The target is a polymerase nucleotidyl transferase domain-containing protein from Cyanobacteriota.

Target sequence: MNYLGSSTLTAQIPIAHGLMISGESLKKICQHWQIVELSLFGSILREDFNVDSDIDVLVEFAAAARITFFDLDVIEQQLSQLFNRPVDVVTKPAIQQSHNPIRRQNILANSKVIYEQR

Starting binder sequence: HSEEAKEREHKHIKKVRRQFFRKVVKIEKLEDGEERKRELLKAIDDVLRKVKNKRVRAVMLKARSIVENEPAEEVMRKLRELLDENPAEFQ

Structure prediction before any mutation:
């Protein structure tokens, strides 16, 4: 019996602040929605992250993906289950079009990639 | 104070956005077009009641106009187009 094969199905990825998530589940969600890059930003990357903080996630979709706002709600729910915390999903176009240039620069420059399609 | 207020406002808008999207997903499944319009107006007015941000409100006022003035069979398509054109305000 190959327990290492089983452990790869349950492998945990360290995120931040002691939080761990299933890498396989993250990969399945990203592949299903054609997410080519998924990054953390916001308080989870800072010291003021606490038990009540939401997790901010920046996503980039494949050019061919046709993701609606309603799909974003489903993605948020799936990621919230994965992280066992509320997740707020933001897309790259939304940040690039932000009318707050400081927010735009900070998010794009300071995000941490946790999934990237090869 | 000003930075804390901006962060609180942004977090509030995210919460209201999430509630709005969940309502719209359920409303889209309603078979009766006039019922969909009534429920959409309620959801839009709820956002307008909860959010003070002028850019978000402008998008919601356009959404209300779509629901009020367009044929029931066009409302969901035009609403989706409006939201897709304004990602910065709602994400």
């Amino acid at each position: 019996m190959n327990y290492l094969g089983s452990s790869t199905l349950t492998a945990q990825i360290p995120i931040a602040h002691g939080l761990m998530i299933s890498g396989e589940s993250l990969k399945k969600i990203c592949q299903h929605w054609q997410i080519v890059e998924l990054s953390l930003f916001g308080s989870i990357l800072r010291e003021d992250f606490n038990v009540d903080s939401d997790i901010d996630v920046l996503v980039e979709f494949a050019a061919a993906a046709r993701i609606t706002f309603f799909d974003l709600d489903v993605i948020e729910q799936q990621l919230s289950q994965l992280f066992n915390r509320p997740v707020d999903v933001v897309t790259k176009p939304a940040i690039q079009q932000s009318h707050n240039p400081i927010r735009r620069q900070n998010i794009l420059a300071n995000s941490k990639v946790i999934y990237e399609q090869r | 104070h000003s930075e804390e207020a901006k962060e609180r406002e942004h977090k509030h808008i995210k919460k209201v956005r999430r509630q709005f999207f969940r309502k719209v997903v359920k409303i889209e499944k309603l078979e009766d077009g006039e019922e969909r319009k009534r429920e959409l107006l309620k959801a839009i007015d709820d956002v307008l009641r909860k959010v003070k941000n002028k850019r978000v409100r402008a998008v919601m006022l356009k959404a209300r106009s779509i629901v009020e003035n367009e044929p029931a069979e066009e409302v969901m398509r035009k609403l989706r187009e409006l939201l897709d054109e304004n990602p910065a305000e709602f994400q």

All structures and binding effects described here are computed, and none is measured.

The first candidate changes F to I at position 21, in the binder's first helix, and predicted binding is much stronger. F21 rests against the target's F69 alone, whereas I21 reaches F69, F70 and D73. The binder's R17, L83 and F90 also gain contacts with the two target rings, though its K14 loses a salt bridge to target D56. The smaller, branched side chain may let the surfaces fit more closely. This becomes the current lead.

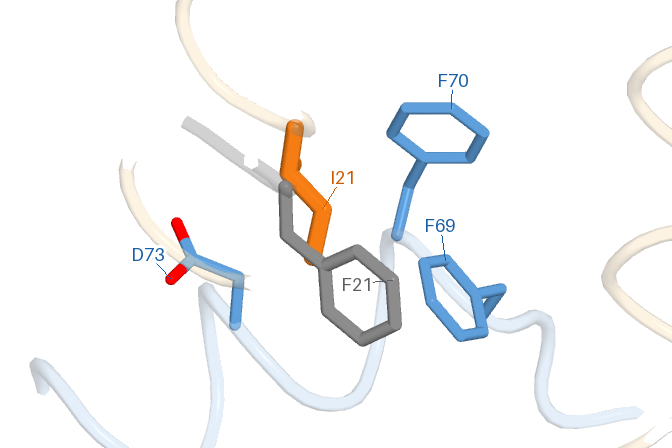
F to I at position 21, with the old side chain in gray, the new one in orange and target F69, F70 and D73 in blue. The close-ups each come from a single predicted structure, whose polar contacts are dashed; the text counts only contacts that most of the models share.

With E to L at position 3, computed binding goes up. Near the start of helix 1, E3 lies against target I102, while L3 only grazes I102 and N106. Removing a charge beside a hydrophobic residue may help, but these light contacts do not clearly explain the gain. The edit is kept.

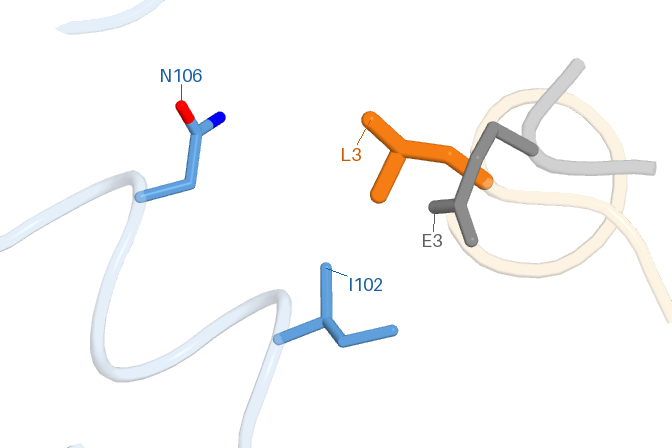
E to L at position 3, beside target I102 and N106.

L to W at position 3 leaves predicted binding about the same. The large ring leans on target R103 in place of leucine's faint contacts with I102 and N106, an exchange that brings no evident benefit. The current lead keeps L3.

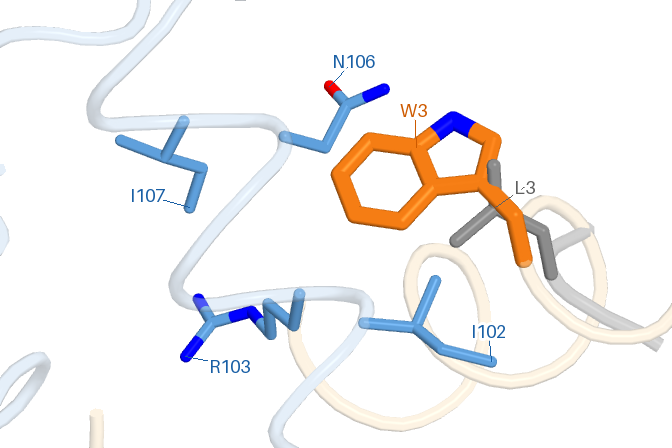
L to W at position 3, with target I102, R103, N106 and I107.

E to S at position 73, in helix 4, is predicted to be harmless. Neither side chain has a lasting contact with the target, which probably explains why losing the charge matters so little. The edit is not carried forward.

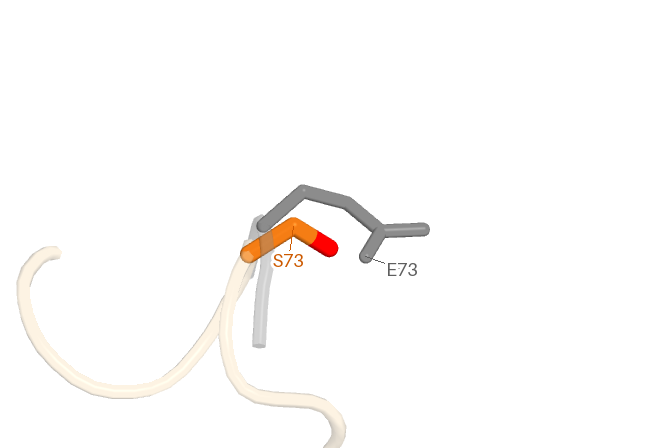
E to S at position 73, with no target residue near enough to draw.

After K to N at position 14, the modelled interaction is essentially unchanged. In helix 1, K14 touches target D88 but also sits near the like charge of target R103. Asparagine removes that repulsion and most of the D88 contact, so the effects may cancel. The current lead stands.

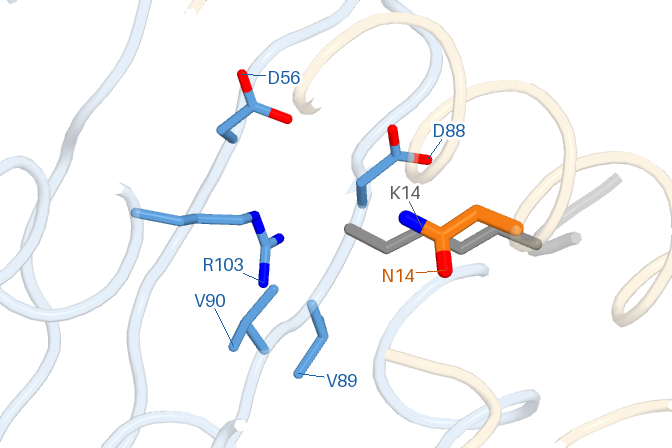
K to N at position 14, among target D56, D88, V90 and R103.

R to I at position 80 makes the modelled interaction much weaker. Both residues meet target F70 from helix 4, but the binder's L83 loses its contact with that ring, and its A88 parts from target A94. A short, branched side chain here may alter how the helix sits. R80 stays.

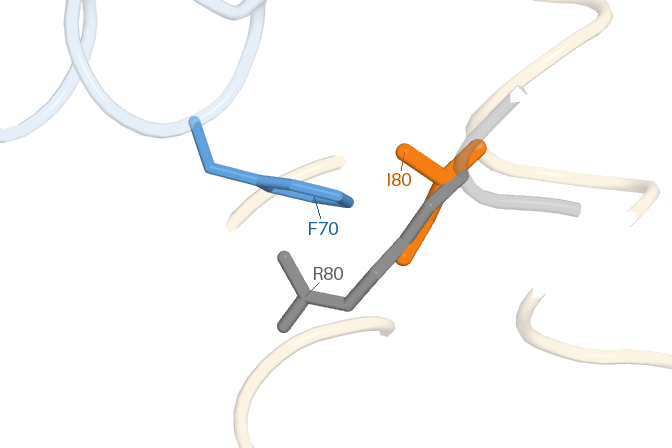
R to I at position 80, next to target F70.

A candidate with R to H at position 80 is expected to be a weaker binder than the current lead. Histidine touches target F70 just as arginine does, so the contacts offer no clear cause. The edit is dropped.

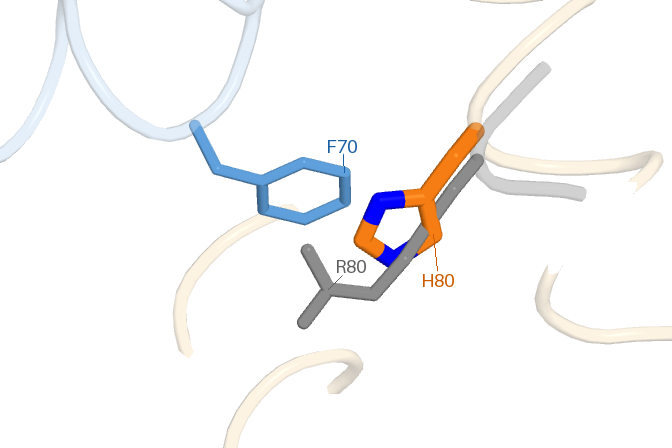
R to H at position 80, next to target F70.

Computed binding holds steady with R to N at position 22. The arginine in helix 1 forms a salt bridge with target D73, and asparagine has no stable partner. That bridge seems to add little, as can happen when water competes for both charges. The current lead retains R22.

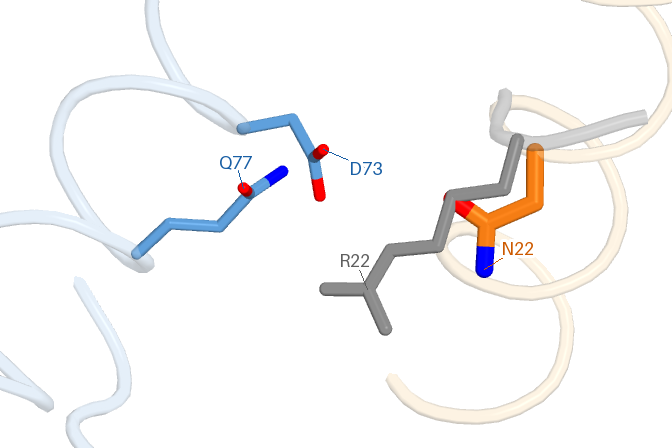
R to N at position 22, near target D73 and Q77.

Q to M at position 91, the binder's C-terminal residue, is predicted to be harmful. Glutamine lies against target T91 and A94 and hydrogen-bonds to both the side chain and the backbone of T91. Methionine touches target L72 and A94 and keeps the bond from its own backbone to target R103, but loses the T91 bonds, which is the likely cost. Q91 remains.

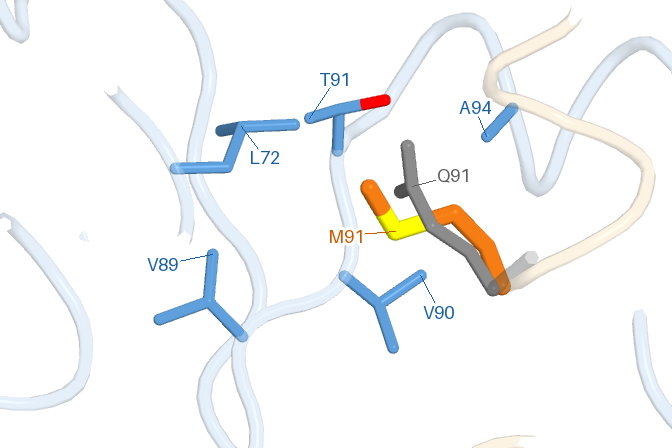
Q to M at position 91, with target L72, T91 and A94.

With R to K at position 80, computed binding goes down. Lysine preserves the charge and the contact with target F70, and the binder's K14 even gains salt bridges to target D56 and D88. The contacts leave the decline unexplained, though arginine's flat guanidinium group may suit an aromatic neighbour better than any of these replacements. The edit is set aside.

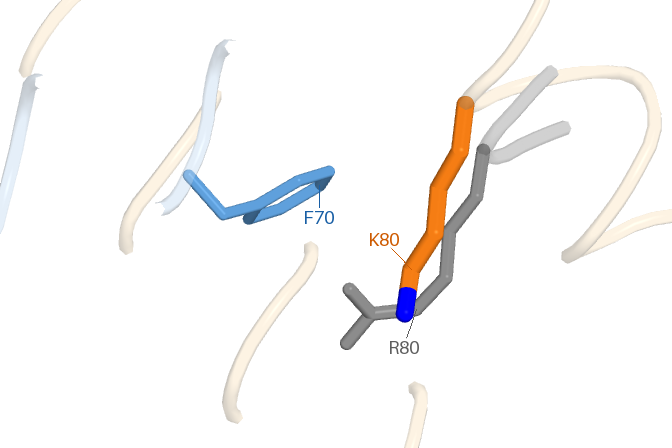
R to K at position 80, beside target F70.

Predicted binding is much weaker after R to Y at position 17. From helix 1, arginine both touches target F69 and forms a salt bridge with target E76. Tyrosine keeps only the ring contact, and the binder's A88 loses touch with target A94. The missing charge pair, perhaps compounded by a rigid ring that fits poorly, could account for the drop. R17 is retained.

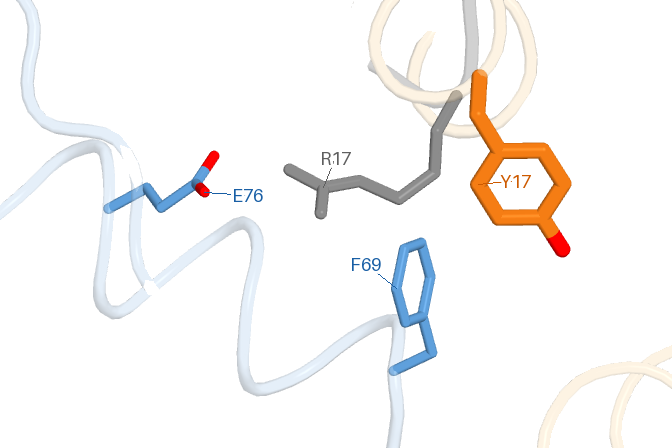
R to Y at position 17, with target F69 and E76.

K to R at position 14 makes the modelled interaction stronger. Where lysine simply touches target D88, arginine adds salt bridges to D56 and D88 and a contact with V90, although target R103 is still close. Its longer reach and broader charged group appear to suit this acidic pair. The binder's L3 also settles against target I102 and N106. This candidate becomes the current lead.

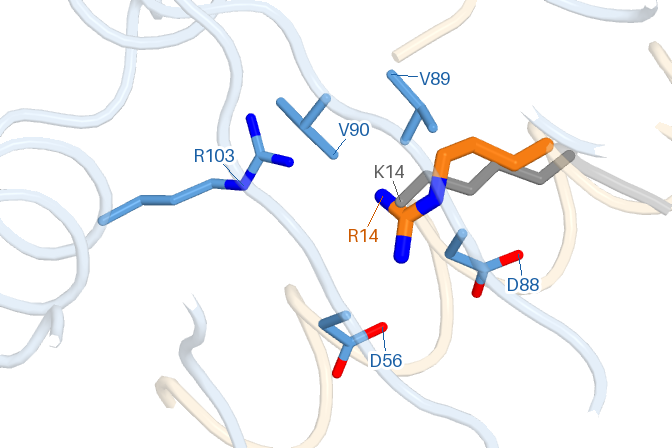
K to R at position 14, among target D56, D88, V90 and R103.

R to I at position 17 gives what is expected to be a weaker binder. Isoleucine holds neither target F69 nor E76. The binder's I21 also loses target F69, and its K11 and R18 lose salt bridges to target D88. New contacts elsewhere, including a hydrogen bond from binder E89 to target H99, apparently fail to compensate. The edit is not kept.

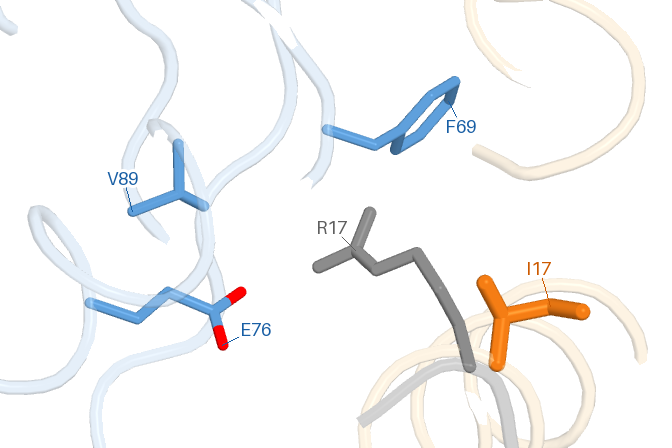
R to I at position 17, near target F69, E76 and V89.

Computed binding goes down sharply with Q to R at position 91. Arginine lies against target F69, giving up glutamine's contacts with V90, T91 and A94, the hydrogen bonds to T91 and the backbone bond to R103. The longer, charged side chain seems unable to occupy the site that secures the binder's tail. The current lead is unchanged.

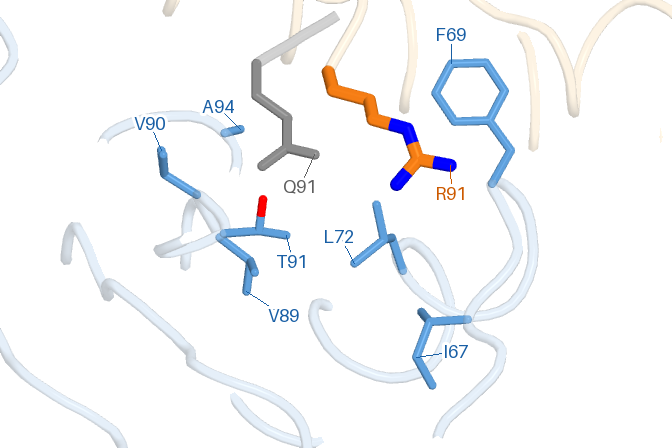
Q to R at position 91, with target F69, V90, T91 and A94.

R to G at position 17 is predicted to be harmful. Without a side chain, the contact with target F69 and the bridge to target E76 both vanish. The binder's R18 trades its bridge to target D88 for contacts with D73, E76 and the V89 backbone. Glycine may also loosen the helix, but the lost E76 bridge is common to all three replacements and is the simplest explanation. R17 stays.

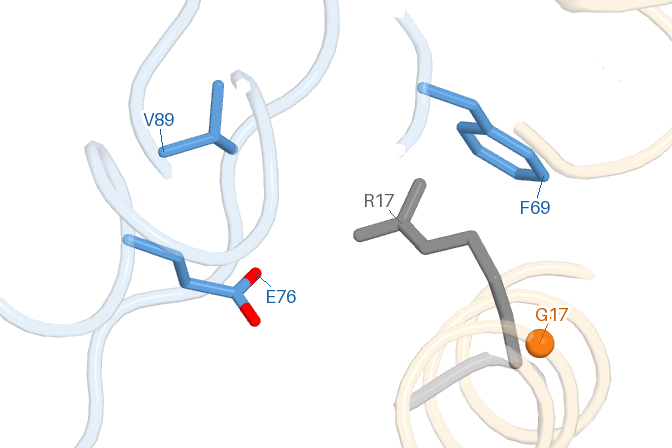
R to G at position 17, near target F69, E76 and V89.

The modelled interaction gets weaker with Q to L at position 91. Leucine still touches target V90, T91 and A94, keeps the backbone bond to R103 and adds F69, but its side chain cannot hydrogen-bond to T91. The binder's L83 and D84 also lose their hold on target F69. Nonpolar contact seems a poor substitute for the amide, and the edit is discarded.

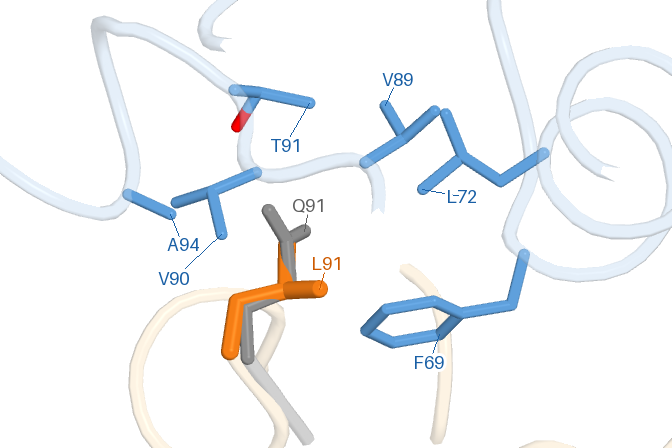
Q to L at position 91, with target F69, V90, T91 and A94.

P to M at position 87, in helix 4, is predicted to be helpful. Proline has no persistent target contact in the current lead, while methionine reaches target T68, F69 and L72. Binder R17 gains a contact with target L72, and binder F20 with target F69. The flexible nonpolar chain probably fills space along this hydrophobic patch, and removing proline may steady the helix. The edit joins the current lead.

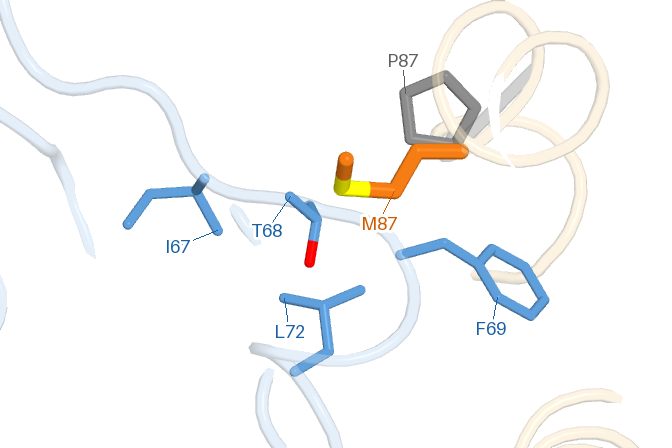
P to M at position 87, beside target T68, F69 and L72.

For Q to Y at position 91, predicted binding is weaker. Tyrosine contacts target F69 and L72 and hydrogen-bonds to the backbone of F69 and D73, but lacks glutamine's bonds to T91 and R103. The binder's E7, R14 and R17 also lose contacts. As with the other replacements here, new partners do not seem to make up for the bonds to target T91. Q91 is kept.

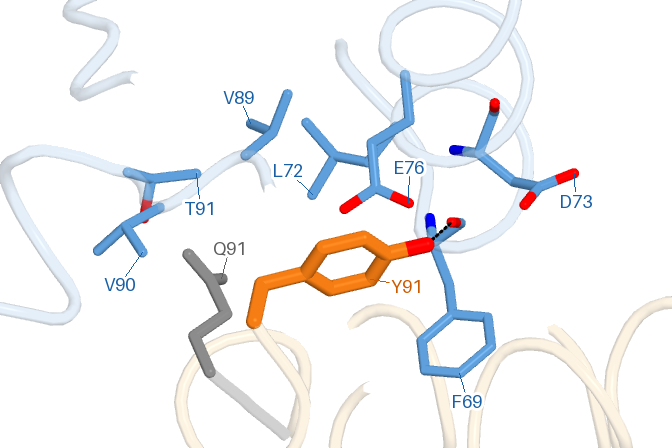
Q to Y at position 91, with target F69, L72, D73 and T91.

The best design overall carries F to I at position 21, E to L at position 3, K to R at position 14 and P to M at position 87. It is expected to be a much stronger binder than the starting design, and its interface is modelled with confidence.

Final binder sequence: HSLEAKEREHKHIRKVRRQFIRKVVKIEKLEDGEERKRELLKAIDDVLRKVKNKRVRAVMLKARSIVENEPAEEVMRKLRELLDENMAEFQ

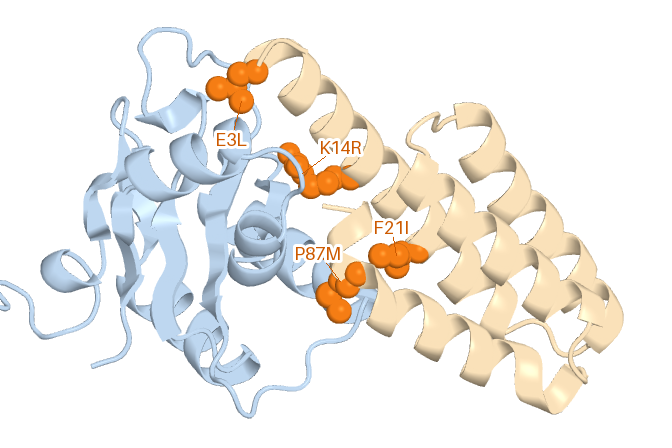
The whole final complex, with the target in pale blue, the binder in pale orange and side chains that differ from the start as orange spheres.

Against this target, the predictions favor a binder that closely surrounds the hydrophobic patch of F69, F70 and L72. On the binder, that means a compact isoleucine over phenylalanine at position 21 and a long nonpolar methionine over proline at 87, with F20, V24, V25, L83 and F90 completing the surface. Position 80, beside target F70, does better with arginine than with isoleucine, histidine or even lysine.

Around that patch, the predictions favor specific polar partners: arginine at binder position 17 for target E76, arginine at 14 for target D88 and the nearby D56, and glutamine at 91 to hydrogen-bond with target T91. Binder position 3 prefers leucine to glutamate and accepts tryptophan, while the edits at binder positions 22 and 73 make little difference. The changes to avoid, by these predictions, are replacing the arginines at 17 and 80 and exchanging the amide at 91 for a hydrophobic, aromatic or positively charged side chain, even when the replacement makes new contacts.